# Substitutions in a minibinder against a TfoX-like protein

The target is a TfoX-like protein from Sphingobacteriaceae.

Target sequence: MALNEALANRIREALFNKGITNVEEKKMFSGMCFMVDGKMCVCASDDEMLCRVGPMYLEALEIHGIRGMIRNGKPLKDYIYVSPELLNDDKTFNYWIDTSLAFNKFAKATKSKKTKAGS

Starting binder: HGLSEGEREERLERERDRAEAYLNEQRFLLDVYREEPLPAAAMEDRMREFRRFRASLSPEVAREFRGTFDRVLREMEELREEARRREAAQ

Here is the predicted structure of the unmutated complex.
């Protein structure tokens, strides 16, 4: 499947220009996801931008052009998809990048539980 | 004539890209489920989907990613058992 290089490059440049240095890129969600400090932050997913925005995701879902990341019949906490129509406005694009970065500072890196059962 | 060498290689490359992306997605979702656990039945559904995806891959690609598939499935099994224990305690 072809990666949306234009959106991925746009996100990459935005992160660089905002001084974000600890970034790993991983293929997933039909595109490229940018892991910041080991935590998913934003992804170029086809023509949409997947954002981990935290608790405000509930308010964001009321906006036309924003939809949830549905799993098990309901939107995942903290996650939204921003449509290409919204991304055409640079102020809106940067708003969601900044919102994702702000939440990323408080998001916990979830590590695999190391549960050691007895022999 | 079957598939040309170029067509076969292109197919395998698409499978590799799919497998890589799928496994990254599954590892991400496992972290989500550690914070917001699924019921055991829902976790069993996720495991069936995972096994189906794995079975859909050509033997070449399945072998290439075998270790990662095995590890992810083991983590899913752990989450399912944790869910079963929580449910039994209620």
């Amino acid at each position: 499947m072809a990666l949306n290089e234009a959106l991925a490059n746009r996100i990459r440049e935005a992160l660089f220009n905002k001084g974000i240095t600890n970034v790993e890129e991983k293929k997933m969600f039909s595109g490229m996801c940018f892991m910041v400090d080991g935590k998913m932050c934003v992804c170029a997913s086809d023509d949409e931008m997947l954002c981990r925005v935290g608790p405000m995701y509930l308010e964001a879902l009321e906006i036309h052009g924003i939809r949830g990341m549905i799993r098990n019949g309901k939107p995942l906490k903290d996650y939204i998809y921003v449509s290409p129509e919204l991304l055409n406005d640079d102020k809106t694009f940067n708003y969601w990048i900044d919102t994702s970065l702000a939440f990323n500072k408080f998001a916990k890196a979830t590590k695999s539980k190391k549960t050691k059962a007895g022999s | 004539h079957g598939l040309s060498e170029g067509e076969r290689e292109e197919r395998l490359e698409r499978e590799r890209d799919r497998a890589e992306a799928y496994l990254n997605e599954q590892r991400f979702l496992l972290d989500v489920y550690r914070e917001e656990p699924l019921p055991a039945a829902a976790m069993e559904d996720r495991m069936r989907e995972f096994r189906r995806f794995r079975a859909s891959l050509s033997p070449e690609v399945a072998r290439e990613f075998r270790g990662t598939f095995d590890r992810v499935l083991r983590e899913m099994e752990e989450l399912r058992e944790e869910a079963r224990r929580r449910e039994a305690a209620q």

Every structure here is computed rather than measured, as is every verdict on whether a change strengthens, weakens or maintains binding.

## 1. F28W, E35T

In the binder's first helix, F28 rests against target F29, M40 and Y79, while E35 hydrogen-bonds to target T110. With both replaced, the modelled interaction gets much weaker, and no reliable binding mode emerges. Tryptophan may be too bulky for that hydrophobic patch, though the shorter threonine could also contribute.

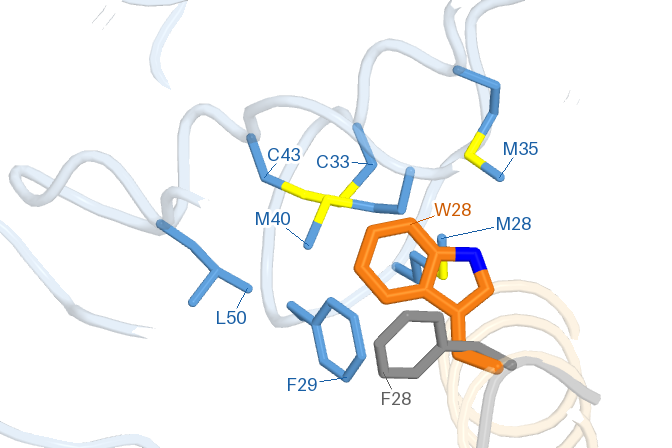
F28W near target M28, F29 and M40; in close-ups, old side chains are gray, new ones orange and target residues blue. Here and below, any dashes link polar atoms that lie close in one sampled model; only those that persist from model to model count as bonds in the text.

## 2. N24E, R34L

Also in helix 1, N24 hydrogen-bonds to the backbone of target K27 and lies against target M28, whereas R34 only grazes target K111. The modelled interaction weakens sharply, leaving the binder's placement uncertain. Asparagine's amide can donate a hydrogen bond and glutamate normally cannot, which makes N24E the likelier cause.

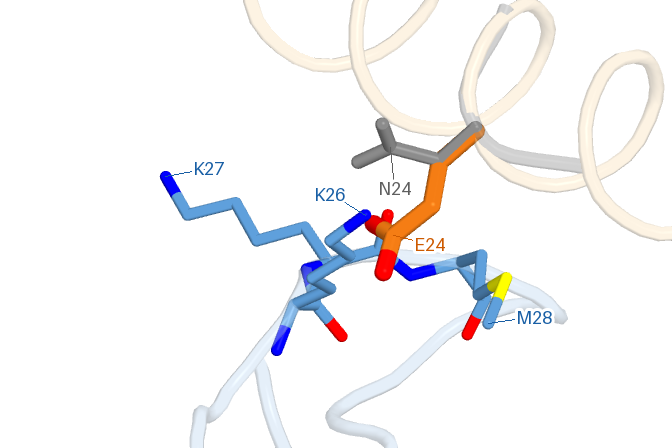
N24E beside target K26, K27 and M28.

## 3. E35F, E36A

E35 contacts target T110, and E36, in the loop after helix 1, forms a salt bridge with target K77. This mutant has a far weaker modelled interaction and no dependable docked structure. Removing both carboxylates beside a lysine-rich surface probably costs electrostatic attraction.

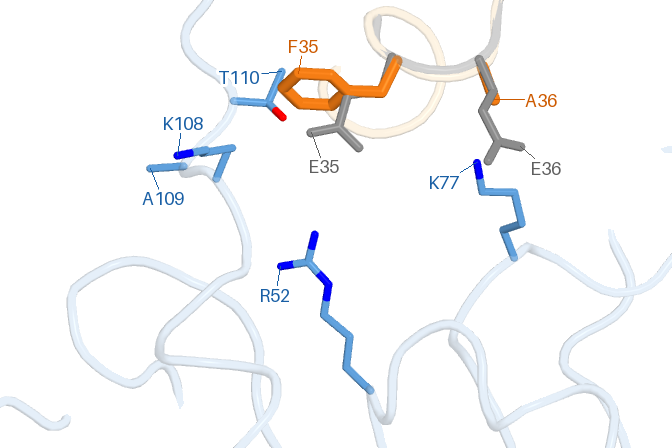
E35F and E36A near target K77, K108 and T110.

## 4. A21D, E35S

A21, in helix 1, lightly brushes target K27 and M28; E35 hydrogen-bonds to target T110. The modelled interaction stays about the same, so the starting design remains the current lead.

The binder shifts, and D21 meets target K27 and M28 and hydrogen-bonds to the backbone of target S30 and G31. S35 has no lasting contact. Binder E25 trades its backbone bond to target F29 for a salt bridge with target R71, and binder F28 leaves target M40. Gains and losses seem to cancel.

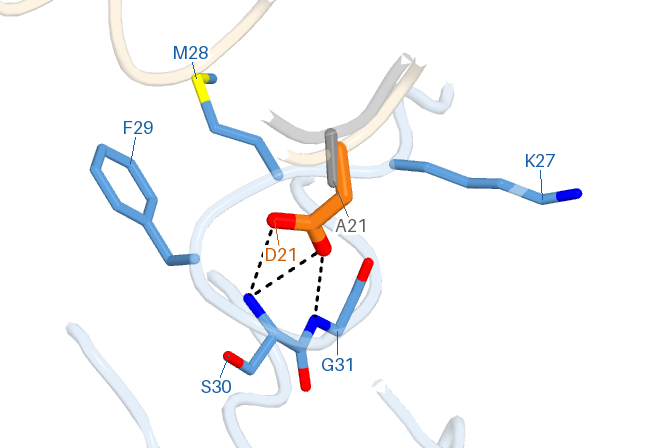
A21D beside target K27, M28, S30 and G31.

## 5. E20Q, N24D

E20, in helix 1, sits at the edge of target K27, whose backbone bonds to binder N24. The result is a much weaker modelled interaction, with no well-defined complex. Aspartate keeps asparagine's shape but lacks its hydrogen-bond donor, echoing N24E, although neither is tested alone.

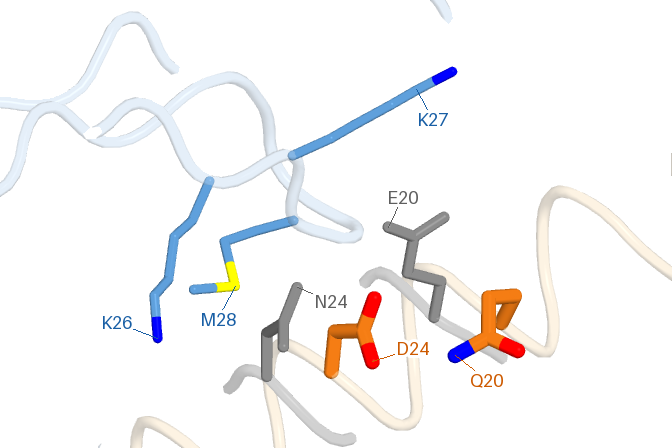
N24D and E20Q near target K26, K27 and M28.

## 6. R27E, R46M, E64A, E82A

R46, in helix 2, just reaches target N72. R27 in helix 1 and E64 and E82 in helix 3 have no persistent target contacts. The modelled interaction gets much stronger, and this mutant becomes the current lead with all four substitutions.

M46 now rests on target N72, while the other three still make no stable contact. The binder repositions so that its Y33 engages target N72 and hydrogen-bonds to both that residue and the backbone of target R71. Methionine may make room for this, and losing two arginines may ease repulsion from the target's basic loops, but credit cannot be divided.

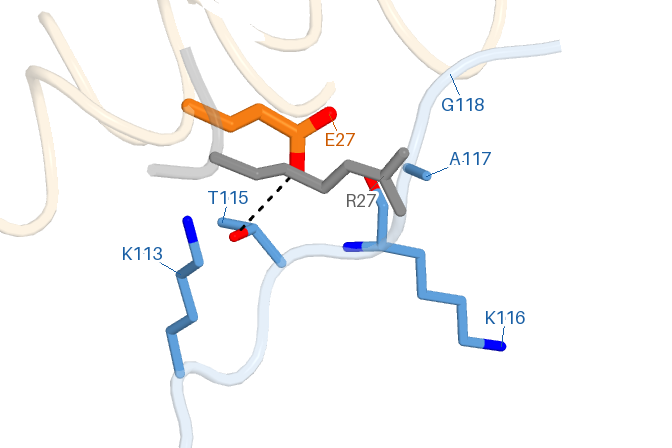
R27E with target K113, T115 and K116.

## 7. E36D, R51H

In the current lead, loop residue E36 lies along target K77, and R51 in helix 2 has no regular partner. The modelled interaction gets plainly stronger, so both substitutions carry forward into the current lead.

D36 sits against target K74 and forms a salt bridge with it; H51 makes no consistent contact. The shorter acid plausibly places its charge better, though removing another arginine may help too.

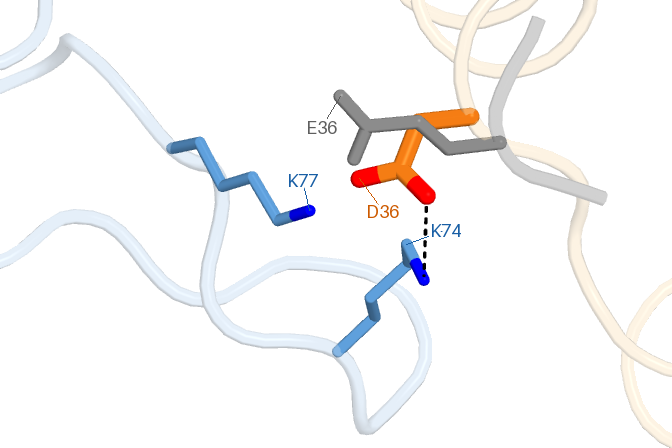
E36D with target K74 and K77.

## 8. Y33L, M46F

Y33, in helix 1, hydrogen-bonds to target R71 and N72 and nestles against target N72, K74 and L76. M46 also touches target N72. Here the modelled interaction becomes far weaker.

The binder docks differently, and neither new side chain keeps a target contact. Leucine has neither tyrosine's ring nor its hydroxyl, so it probably cannot hold this loop; the rigid F46 may add to the problem.

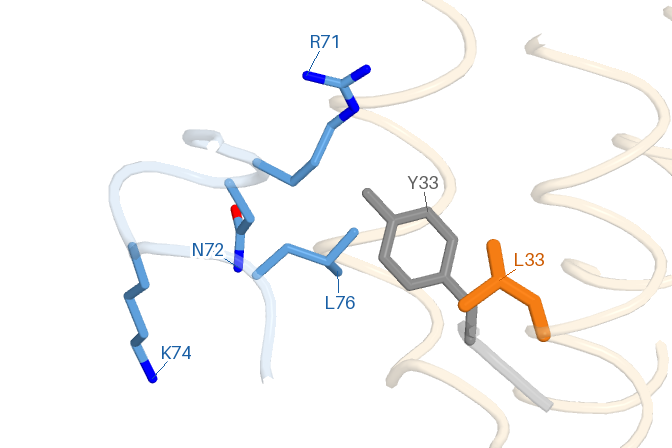
Y33L near target R71, N72, K74 and L76.

## 9. E20D, D31H, E35K, M46E

E20 skims target K27, and D31 in helix 1 skims target T110 and K111. In the current lead, E35 pairs with target K108 and M46 rests on target N72. A large weakening of the modelled interaction follows, without a trustworthy placement. K35 would face a like charge, one plausible cause among four substitutions.

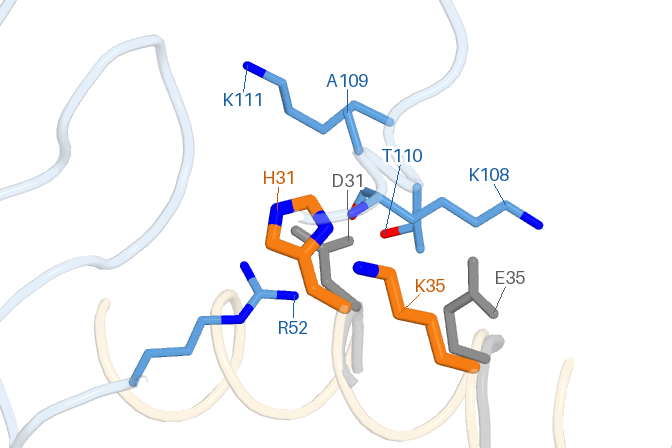
D31H and E35K near target K108, T110 and K111.

## 10. E25K, F28Y, E35Y, A42V

E25, in helix 1, lies on target M28 and F29 and hydrogen-bonds to the latter's backbone. F28 contacts target M28, F29, M40 and Y79, E35 pairs with target K108, and A42 in helix 2 grazes target N72. The modelled interaction gets much weaker, and docking is uncertain. Several anchors change together, so the cause is unresolved.

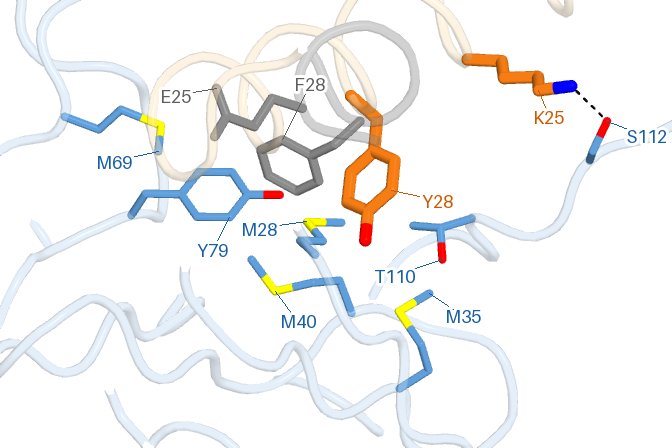
F28Y and E25K near target M28, M40 and Y79.

## 11. F28Y, L29A

F28 occupies the hydrophobic patch, and its neighbour L29 leans on target R71. This pair leaves the modelled interaction far weaker, with no convincing bound arrangement. Tyrosine's hydroxyl may be unwelcome among nonpolar side chains, and alanine probably removes support for target R71.

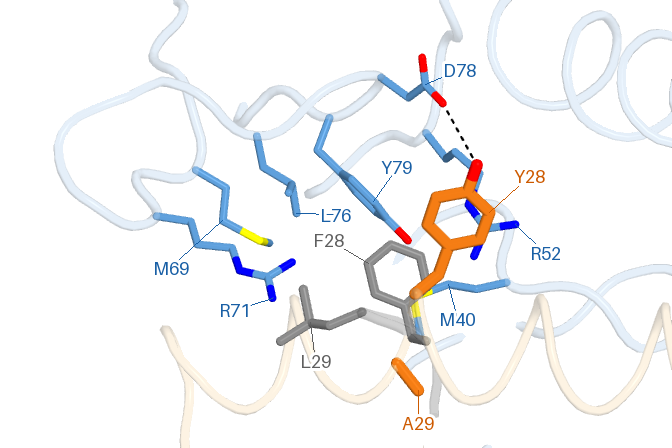
F28Y and L29A near target M40, R71 and Y79.

## 12. D17P, F28I, D31N, E35R

In helix 1, D17 and E35 form salt bridges with target K27 and K108 respectively. F28 sits in the patch, and D31 lightly touches target T110 and K111. The modelled interaction weakens greatly.

In a different binding mode, P17 has no partner, I28 meets target M28, C33, C43 and L50, N31 touches target K26, and R35 pairs with target E24. These contacts apparently fail to replace the originals, and proline may distort the helix.

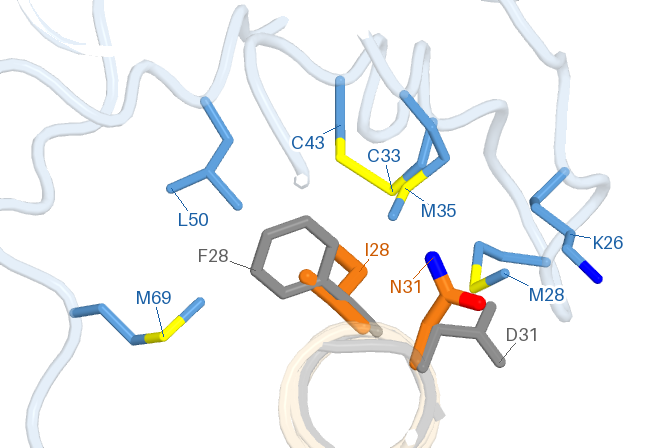
F28I and D31N with target K26, M28, C33 and C43.

## 13. M46Q, H51R

M46 rests on target N72, while H51 has no steady partner; H51R restores the starting residue. The mutant's modelled interaction is much weaker.

Neither new residue holds a contact. As the binder shifts, its Y33 swaps hydrogen bonds with target N72 and the R71 backbone for a different bond to R71, and binder D17 loses target K27. Since R51 was present during mutant 6's large gain, M46Q is the likelier cause, perhaps because methionine's nonpolar chain helps position Y33.

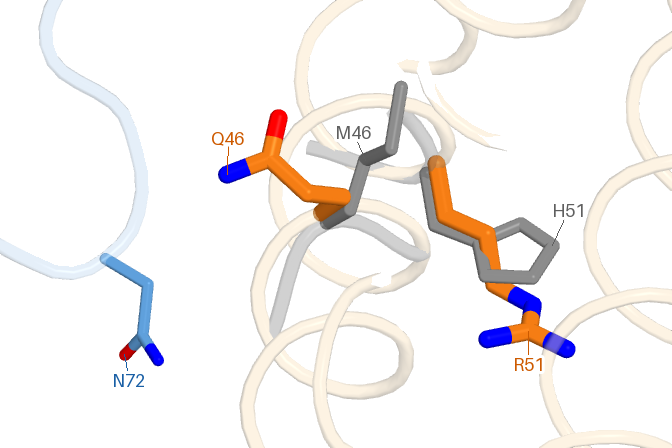
M46Q and H51R, with target N72.

## 14. F28D, D31H

F28 lies against target M28, F29, M40 and Y79, and D31 is marginally in reach of target T110 and K111. The modelled interaction gets far weaker, and no credible complex forms. Burying a small, charged aspartate in a greasy patch is probably the main penalty.

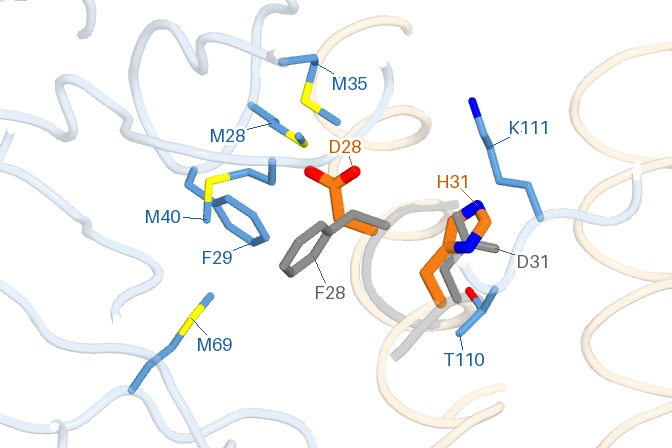
F28D and D31H near target F29, M40, T110 and K111.

## 15. L29M, L38S

L29 leans on target R71, and loop residue L38 covers target N72 and K74. Together, the substitutions make the modelled interaction much weaker.

The binder moves: M29 meets target C33, and S38 hardly reaches target F29. Binder Y33 loses its bond to the target R71 backbone and its packing against target N72. The two leucines may normally brace that loop from either side of Y33.

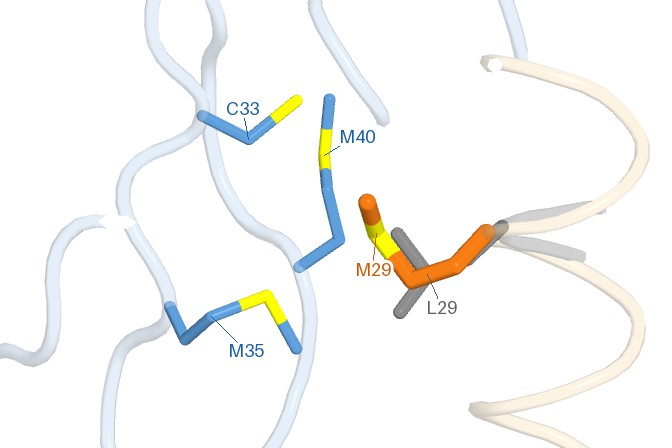
L29M with target C33, M35 and M40.

## 16. E20V, L29P, P37E, A42V

L29 contacts target R71, while E20, loop residue P37 and A42 only brush target K27, K74 and N72 respectively. The modelled interaction comes out far weaker, with the binder's position unresolved. Proline within helix 1 likely disrupts the backbone right beside binder F28, though the other substitutions may contribute.

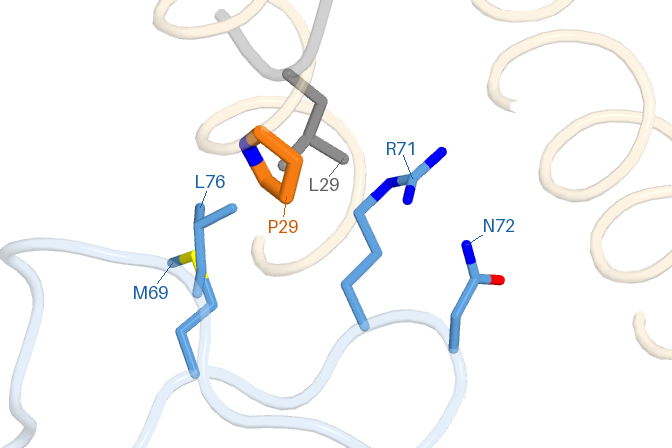
L29P near target M69, R71 and L76.

## 17. E25I, L29E, D36W, L38Y

E25 bonds to the target F29 backbone, L29 touches target R71, D36 pairs with target K74, and L38 covers target N72 and K74. Replacing them greatly weakens the modelled interaction and yields no reliable docking. Lost polar contacts and aromatic crowding in the loop are both plausible reasons.

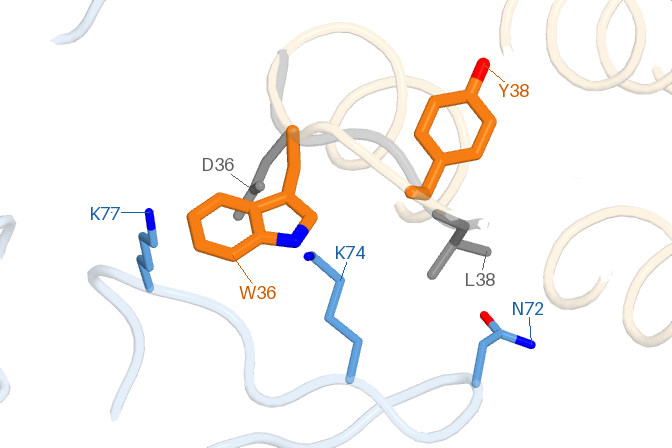
D36W and L38Y near target N72, K74 and K77.

## 18. E20A, E25L, Y33Q, D36Q

E20 grazes target K27, E25 bonds to target F29, Y33 grips the target's R71–L76 loop, and D36 pairs with target K74. This combination gives a much weaker modelled interaction and an ill-defined complex. Glutamine can hydrogen-bond, but it probably replaces neither tyrosine's flat ring nor aspartate's charge.

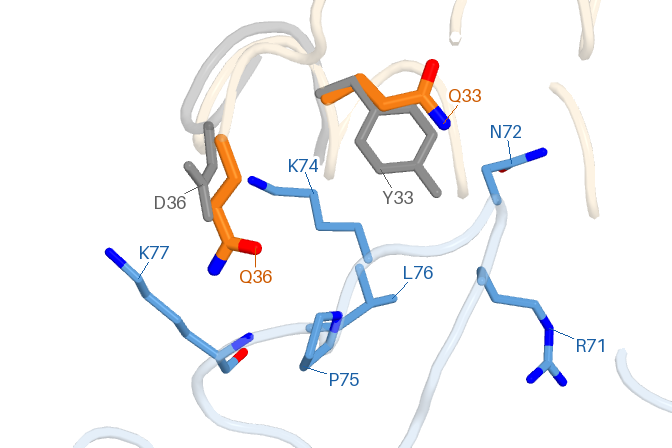
D36Q and Y33Q near target R71, N72, K74 and L76.

## 19. E35D, D36G, L38E, A42F

E35 and D36 form salt bridges with target K108 and K74 respectively. L38 covers target N72 and K74, and A42 just touches target N72. The modelled interaction gets far weaker.

D35 and G36 have no lasting contacts, but E38 pairs with target K74 and F42 lies on target N72 and K74. Meanwhile, binder Y33 loses its packing on both and its bond to the target R71 backbone. The newcomers seem to displace the tyrosine without making up for it.

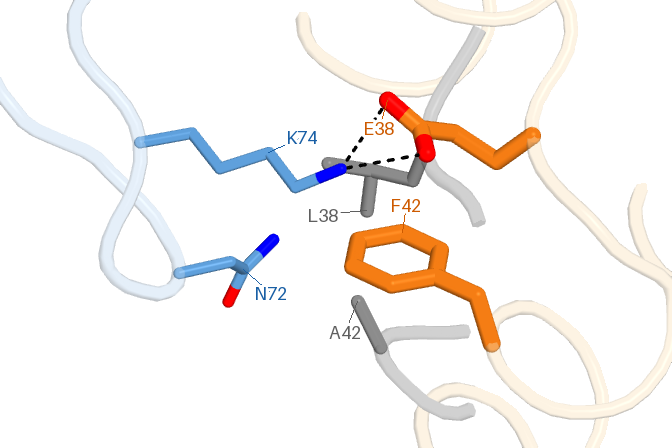
L38E and A42F beside target N72 and K74.

## What this target wants from a binder

Mutant 7 is the best design overall, carrying R27E, E36D, R46M, R51H, E64A and E82A. Its modelled interaction is much stronger than the starting design's, and its interface is confidently predicted.

Final binder: HGLSEGEREERLERERDRAEAYLNEQEFLLDVYREDPLPAAAMEDMMREFHRFRASLSPEVARAFRGTFDRVLREMEELREAARRREAAQ

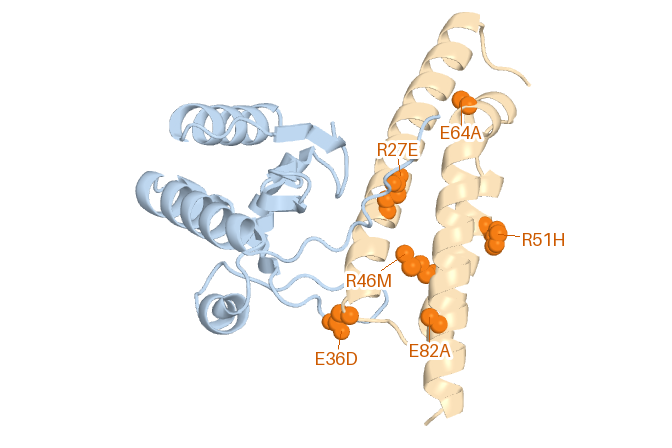
The whole final complex, with the target pale blue, the binder pale orange and side chains that differ from the start as orange spheres.

Every mutant combines substitutions, so individual preferences are inferences. The predictions favor phenylalanine at binder position 28, against target M28, F29, M40 and Y79. Nearby, they favor asparagine at 24 and glutamate at 25, which hydrogen-bond to the backbone of target K27 and F29 respectively.

On the target's R71–L76 loop, they favor tyrosine at binder position 33 for both packing and hydrogen bonding, supported by leucines at 29 and 38 and methionine at 46. Around the rim, they favor acids facing lysines: binder D17, E35 and D36 with target K27, K108 and K74. Position 35 has some latitude, since serine is tolerated alongside A21D in the starting design.

The predictions argue against resizing or adding polarity to binder F28, placing an acid at 24, putting positive charge at 35 or introducing proline into helix 1. Above all, avoid changes that dislodge binder Y33, even when they bring new contacts of their own.